# Swapping side chains on a minibinder for an actinomycete DNA repair protein

A proline juts from a loop near the target's N-terminus, beside a helical surface that mixes hydrophobic and charged side chains. The target is methylated-DNA--protein-cysteine methyltransferase from Actinomycetes, and the binder is a 74-residue helical miniprotein. Nothing here was measured experimentally: structures and binding effects alike are computational predictions.

Target sequence: MTAERVIDSPLGRLLLTATDRGVSAVSFEADLDVPRDADRSSPQRDCAPSSGQHPSAAHHLERAEAELAEFFAGERRGFTVPLAPPATTELRRAVHNHLAQIPYGTTRTYTQVADSVGRPRATRAIGSACGSNPLPILVPCHRVLRADGSLGGYRGGLEAKRMLLDLESGR

Starting binder: MPEPPEGSSPEEILRFYKRELERAGAPPPYRRMYERSQRALSREEDPEKARKQAKPIRRLFRAALRFALKRAAQ

The predicted pose of the binder on its target:
């Protein structure tokens, strides 16, 4: 059973999805890329807040919303809400677990992540695994850069990635 | 939610949001977003390319302003 909640953020609206075990997905508005005007018969249920349907799932969403608001205000550096990402491949799981360990205000390169997960020759696959992160922001894939310091890619767009990095650097 | 005047140039839109974010008490990183955006748009001489560059920037500024206003109301 799942619950959903749309929240405002400086990166645009975010769709949060949770199960009773924790937050399972964060989606950027651009990721949704759904022409809501064109599909008026269905979208209300998909976009509606699901608060109250599943007490534990709704509670996780309330916690995540509060923590994300503090994070974007510069008042929080880490998250305490439980996370329950969907099942995925062994490589993706290893990468996402490593991403979760990158400290606030620091960065790693794709090559460093590849080394850390035991795949030093697979930098392109590491990039793909970072892009498949179901929980951006909460699991900080924005903290991974190319070796030359350039941003690489980001599901929320490079402007969003730059804003997150600026927020964390305090500049 | 305040919006820039219809027909505003990309640079006028950025100045509008900078002013509104300051009024709302937005945290410092949003001012750096303005500075980068202003430099990027001032370097673009082709008006159509500048307009295309401004769209994603405007979306982030609008989102940041909505967020700041919501927090200020609490």
């Amino acid at each position: 059973m799942t619950a959903e909640r749309v929240i405002d953020s400086p990166l645009g609206r975010l769709l949060l999805t949770a199960t009773d075990r924790g937050v399972s997905a964060v989606s950027f508005e651009a990721d949704l890329d759904v022409p809501r005007d064109a599909d008026r018969s269905s979208p209300q249920r998909d976009c509606a807040p699901s608060s109250g349907q599943h007490p534990s799932a709704a509670h996780h969403l309330e916690r995540a919303e509060a923590e994300l608001a503090e994070f974007f205000a510069g008042e929080r550096r880490g998250f305490t809400v439980p996370l329950a990402p969907p099942a995925t491949t062994e490589l993706r799981r290893a990468v996402h677990n490593h991403l979760a360990q990158i400290p606030y205000g620091t960065t790693r390169t794709y090559t460093q992540v590849a080394d850390s997960v035991g795949r030093p020759r697979a930098t392109r696959a590491i990039g793909s695994a970072c892009g498949s992160n179901p929980l951006p922001i909460l699991v900080p894939c924005h903290r991974v850069l190319r070796a030359d310091g350039s941003l690489g890619g980001y599901r929320g767009g490079l402007e969003a990635k730059r804003m997150l990095l600026d927020l964390e650097s305090g500049r | 939610m305040p919006e820039p005047p219809e027909g505003s140039s990309p640079e006028e839109i950025l100045r509008f949001y900078k002013r509104e974010l300051e009024r709302a008490g937005a945290p410092p990183p949003y001012r750096r977003m303005y500075e980068r955006s202003q430099r990027a748009l001032s370097r673009e001489e082709d008006p159509e390319k500048a307009r295309k560059q401004a769209k994603p920037i405007r979306r982030l500024f609008r989102a940041a302003l909505r967020f700041a206003l919501k927090r200020a109301a609490q």

The binder faced this site with helix 2 (including positions 27 to 36) and helix 3 (including 53 to 71). Every swap was made in the binder, on the baseline, meaning the best design so far.

## Trial 1: R32Q, L60A, A64G

The interface after R32Q, L60A and A64G was plausibly less stable. Arg32 had hydrogen-bonded to the backbone of target Arg171, whereas glutamine only rested against target Asp166. Shortening Leu60 gave up target Leu11 and Glu159, and Gly64 merely grazed target Pro10. All three swaps thinned the contact.

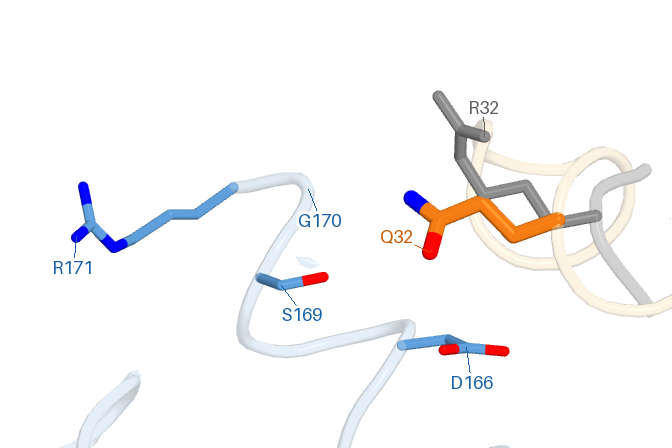
R32Q near target Asp166 and Arg171, with the old side chain gray, the new one orange and target residues blue. The close-ups each come from a single predicted structure, whose polar contacts are dashed; the text follows the consensus of the predictions, so the two can differ.

## Trial 2: R36L, A64I, R66Q

Given R36L, A64I and R66Q, the variant was expected to bind far worse than the baseline. No reliable complex emerged. Leucine could not keep Arg36's salt bridge to target Asp166, and isoleucine may have been too bulky where Ala64 met target Pro10.

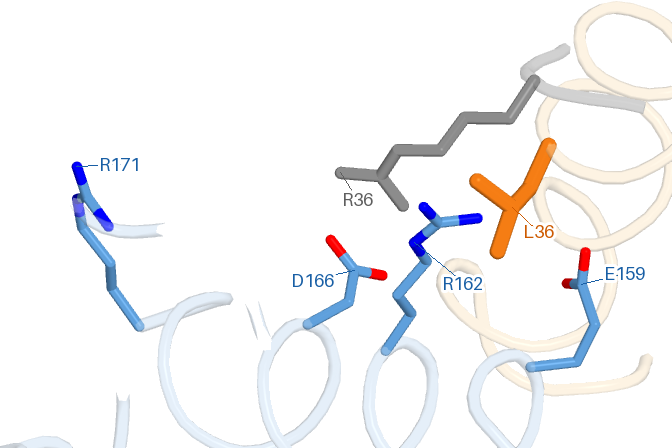
R36L beside target Arg162 and Asp166.

## Trial 3: M33F, P56E, F67W

Relative to the baseline, M33F with P56E and F67W probably bound far better. Two previously idle positions engaged: Phe33 with target Met163, and Glu56 with target Glu159. Trp67 kept target Ser9, Pro10 and Phe72 while trading Ala69 for Ala73. Binder Gln53 and Arg59 also gained hydrogen bonds, to target Glu159 and the Leu11 backbone respectively.

Broad rings plausibly suited these hydrophobic patches, though no swap was tested alone. All three were carried forward.

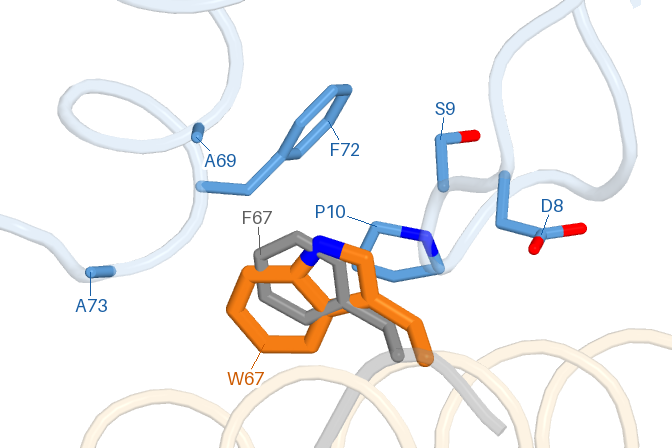
F67W among target Ser9, Pro10, Phe72 and Ala73.

## Trial 4: Q53N, A63M

The predicted effect of Q53N and A63M on binding was strongly detrimental. Asparagine, one carbon shorter, lost the hydrogen bond to target Glu159. Met63 pressed on target Gly12, where alanine had only brushed the loop, so crowding may have contributed.

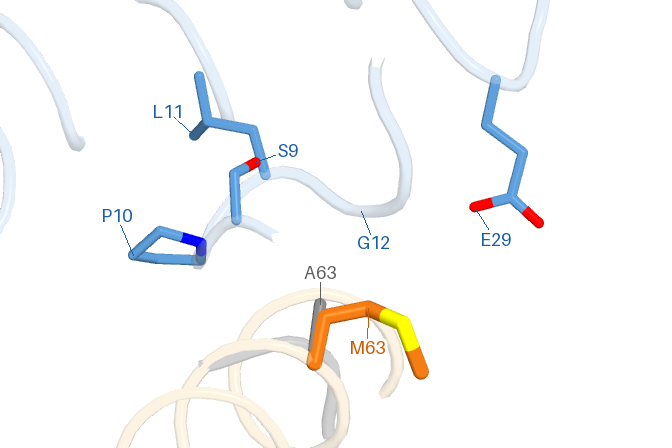
A63M beside the target loop from Ser9 to Gly12.

## Trial 5: L60A, R71H

L60A with R71H seemed to leave predicted affinity much lower. The variant had no dependable placement. Alanine presumably could not fill Leu60's space against target Leu11, Glu159 and Ala160, and short, mostly neutral histidine was a poor substitute in Arg71's salt bridge to target Glu75.

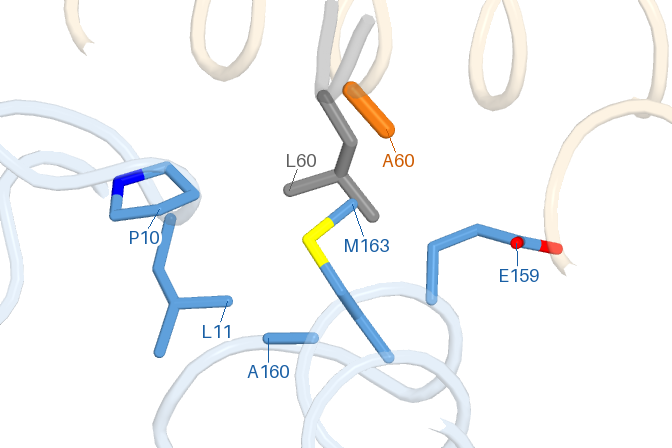
L60A near target Leu11, Glu159 and Ala160.

## Trial 6: R66Q, R71S

Predicted affinity after R66Q and R71S stood below the baseline's. Gln66 removed a positive charge near the target's Arg36, but Ser71 lost the bridge to target Glu75. That loss apparently outweighed both the relief and a new bridge from binder Arg59 to target Glu29.

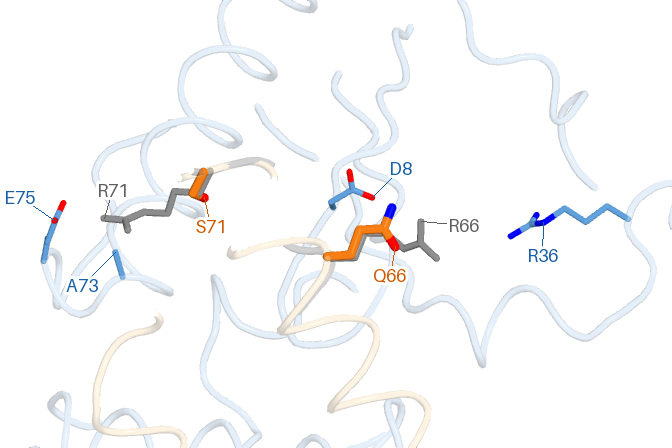
R66Q and R71S with target Asp8, Arg36 and Glu75.

## Trial 7: F33Y, R36Y, R66P

The interface after F33Y, R36Y and R66P was plausibly far less stable. Without a trustworthy complex, only chemistry offered clues: Tyr33 added a hydroxyl to the ring facing target Met163, Tyr36 lacked the charge for target Asp166, and Pro66 risked kinking helix 3.

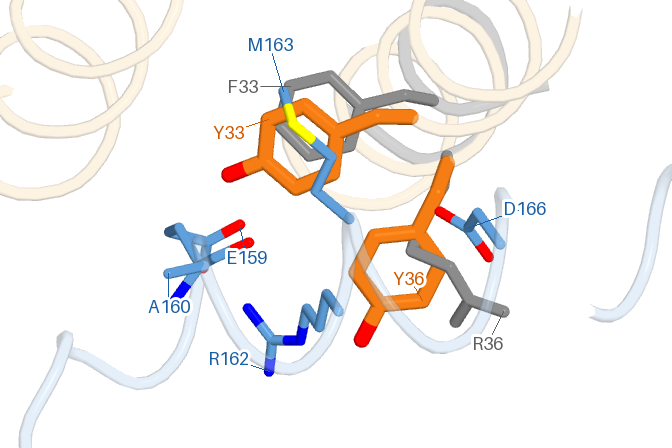
F33Y and R36Y overlaid on the baseline pose, near target Met163 and Asp166.

## Trial 8: P29K, R59H

Given P29K and R59H, the variant was expected to surpass the baseline in binding. Lys29 kept proline's contact with target Leu167 and reached Gly74, while binder Tyr30 gained target Phe72 and Leu167. His59 lost the hydrogen bond to the backbone of target Leu11. Wider packing along helix 2 may have paid for that, and both swaps entered the baseline.

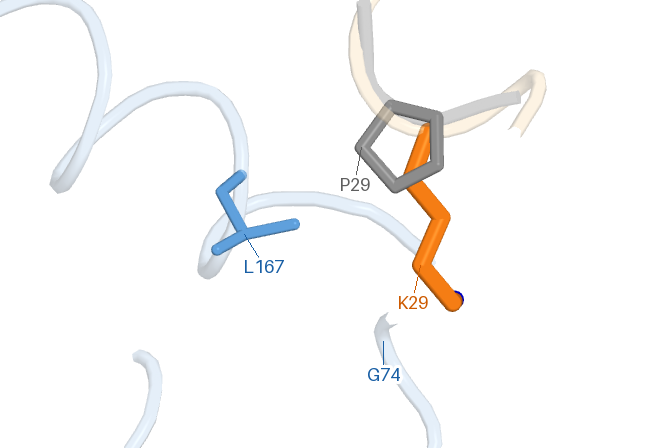
P29K beside target Gly74 and Leu167.

## Trial 9: L60Q, K70E

Relative to the baseline, L60Q with K70E probably bound far worse. Gln60 found backbone hydrogen bonds to target Pro10 and Ala160, but put a polar group in largely hydrophobic surroundings. Glu70 turned a salt bridge with target Asp8 into a like-charge pairing. Binder Gln53 also lost its bond to target Glu159.

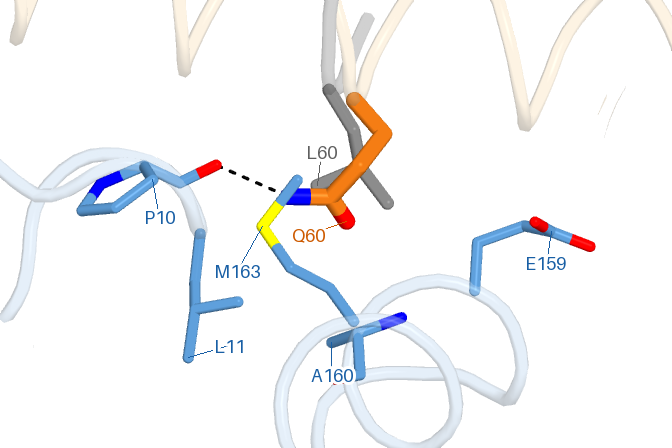
L60Q among target Pro10, Leu11, Ala160 and Met163.

## Trial 10: F33I, E56H, A64K

The computed effect of F33I, E56H and A64K on binding was heavily detrimental. No convincing arrangement was found. His56 removed an acid near target Glu159, but Ile33 gave up the ring spanning target Arg162, Met163 and Asp166, and lysine may not have fitted against target Pro10.

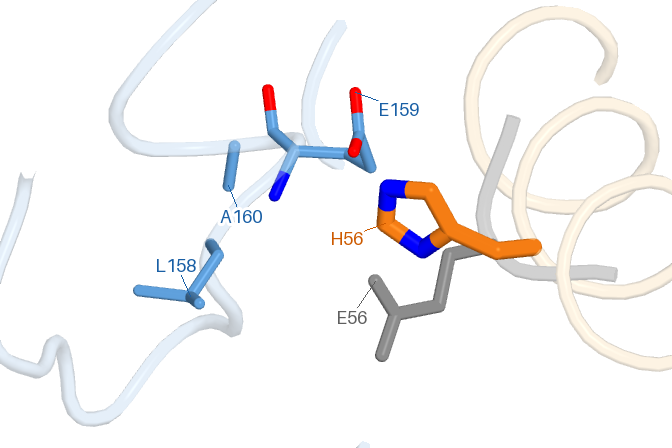
E56H overlaid on the baseline pose, beside target Glu159.

## Trial 11: Y30T, F33Y, L60R

Y30T, F33Y and L60R appeared to leave modelled affinity far lower. Tyr30 had covered target Pro10, Phe72, Met163 and Leu167, a patch threonine hardly reached. Tyr33 retained only target Met163. Arg60 exchanged leucine's packing for backbone hydrogen bonds to target Leu11 and Gly156, apparently too little compensation for so much lost hydrophobic contact.

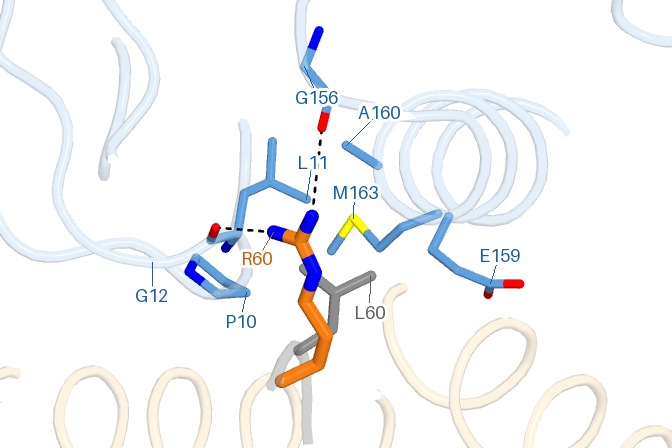
L60R near target Leu11, Gly156 and Met163.

## Trial 12: F33V, L60F, W67F

Computed affinity after F33V, L60F and W67F stood far below the baseline's. All three still made contact: Val33 with target Met163, Phe60 with target Leu11, and Phe67 with target Pro10 and Phe72. However, binder Tyr30 lost target Phe72 and Met163, and Gln53 lost its hydrogen bond. Shape seemed to matter beyond hydrophobicity.

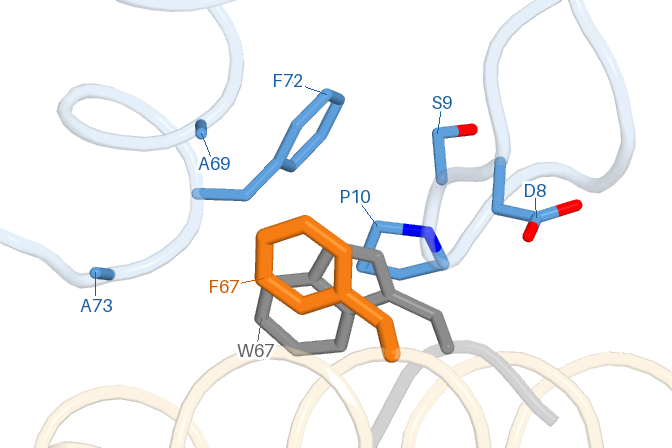
W67F beside target Pro10, Ala69 and Phe72.

## Trial 13: L60E, W67F, R71K

The interface after L60E, W67F and R71K was plausibly much less stable. The binder could not be placed with confidence. Glu60 would have brought an acid between target Leu11 and Glu159, a likely liability. Phe67 offered a smaller ring, and Lys71 kept the charge with less reach.

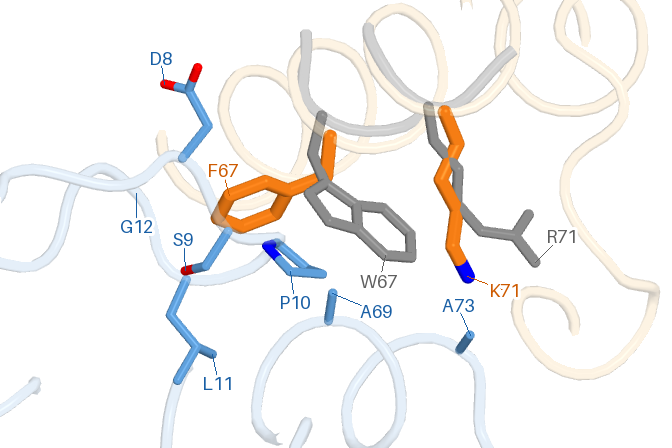
W67F and R71K overlaid on the baseline pose, with target Pro10 and Ala73.

## Trial 14: Q53R, W67H

Given Q53R and W67H, the variant was expected to fall far short of the baseline in binding. The binder adopted a different pose. Arg53 bonded to the backbone of target Asp8, and His67 lay against target Arg162 and Asp166. Small, polar histidine may have been unable to hold tryptophan's place on target Pro10 and Phe72.

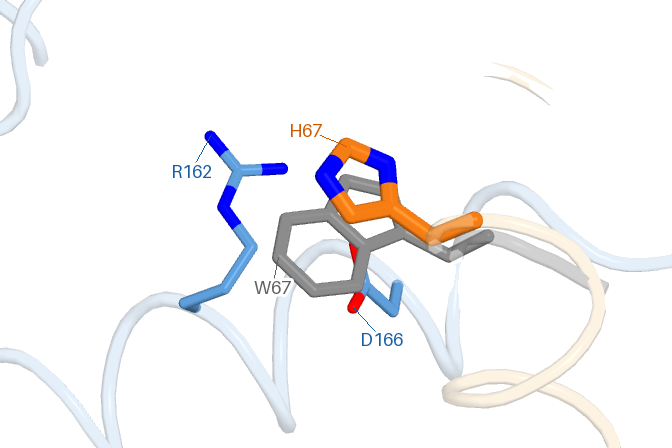
W67H near target Arg162 and Asp166, with the baseline binder laid onto the variant's pose.

## Trial 15: R32K, W67F

Relative to the baseline, R32K with W67F probably bound far worse. These conservative swaps yielded no credible complex. Arg32 had hydrogen-bonded to target Ser169, which lysine might not reproduce. Every variant that shrank Trp67 had fared badly, though always alongside other swaps.

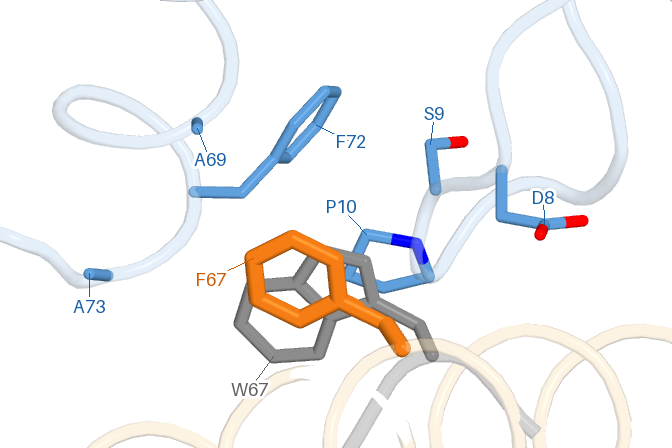
W67F overlaid on the baseline pose, near target Pro10 and Phe72.

## Trial 16: P27H, R36Q

The modelled effect of P27H and R36Q on binding was severely detrimental. The binder's position was again uncertain. Pro27 had rested on target Ala73, but the likelier cause was removing Arg36's salt bridge to target Asp166, as in trials 2 and 7.

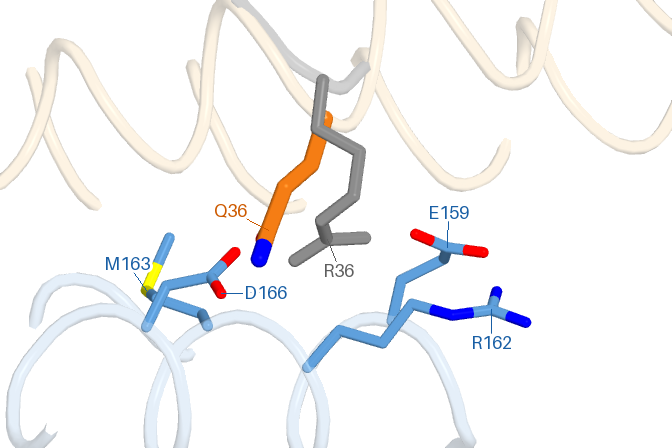
R36Q overlaid on the baseline pose, near target Arg162 and Asp166.

## Trial 17: P27F, H59R

P27F with H59R seemed to leave predicted affinity higher. Phe27 lost proline's contact with target Ala73 and found no lasting replacement. The restored Arg59 bonded to the backbone of target Leu11 and bridged to target Glu29, both of which histidine had only skimmed. That made it the likelier contributor, although binder Arg32 also gained contacts with target Ser169. Both swaps were kept.

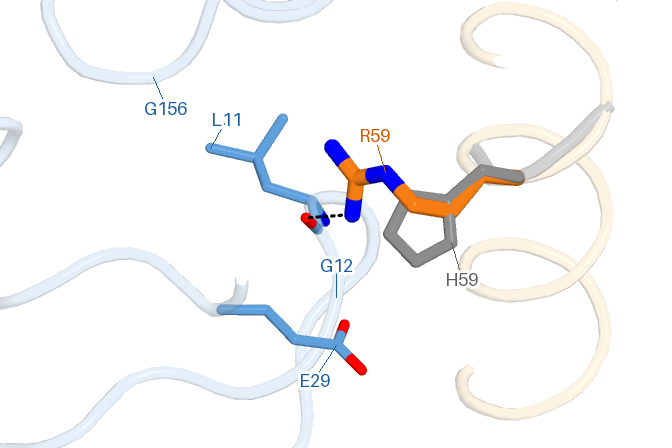
H59R beside target Leu11 and Glu29.

## What this target wants from a binder

The best design overall came from trial 17 and carried P27F, P29K, M33F, P56E and F67W. It was predicted to bind far better than the starting binder, with a confidently modelled interface.

Final binder: MPEPPEGSSPEEILRFYKRELERAGAFPKYRRFYERSQRALSREEDPEKARKQAKEIRRLFRAALRWALKRAAQ

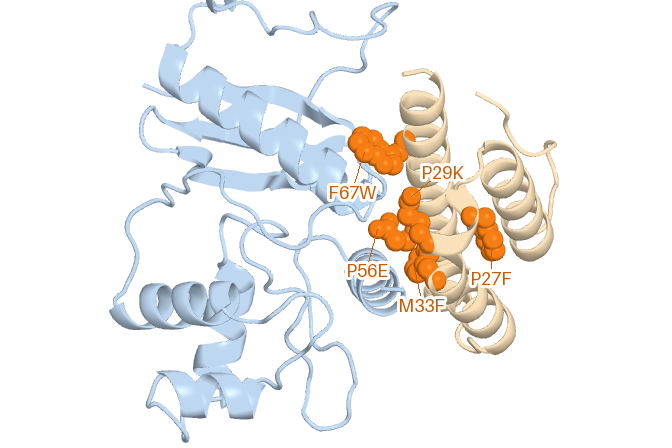
The final complex, with the target pale blue, the binder pale orange and side chains that differ from the start as orange spheres.

Since swaps always came in groups, each preference is an inference. The predictions favored a hydrophobic center: tryptophan at binder position 67 over target Pro10 and Phe72, Tyr30 and Phe33 around target Met163, and Leu60 against target Leu11. Small alanines at 63 and 64 suited the close approach to the target's Pro10 loop.

Around that center, they favored long polar side chains. Binder Arg36, Arg59, Lys70 and Arg71 paired with target Asp166, Glu29, Asp8 and Glu75 respectively. Binder Arg32 hydrogen-bonded to target Ser169, and Gln53 to target Glu159.

The predictions argued against smaller residues at 30 or 67, replacing Phe33 or Leu60, bulk at 63 or 64, and removing or reversing the charges at 36, 70 and 71. Extra backbone hydrogen bonds did not rescue variants that gave up Leu60.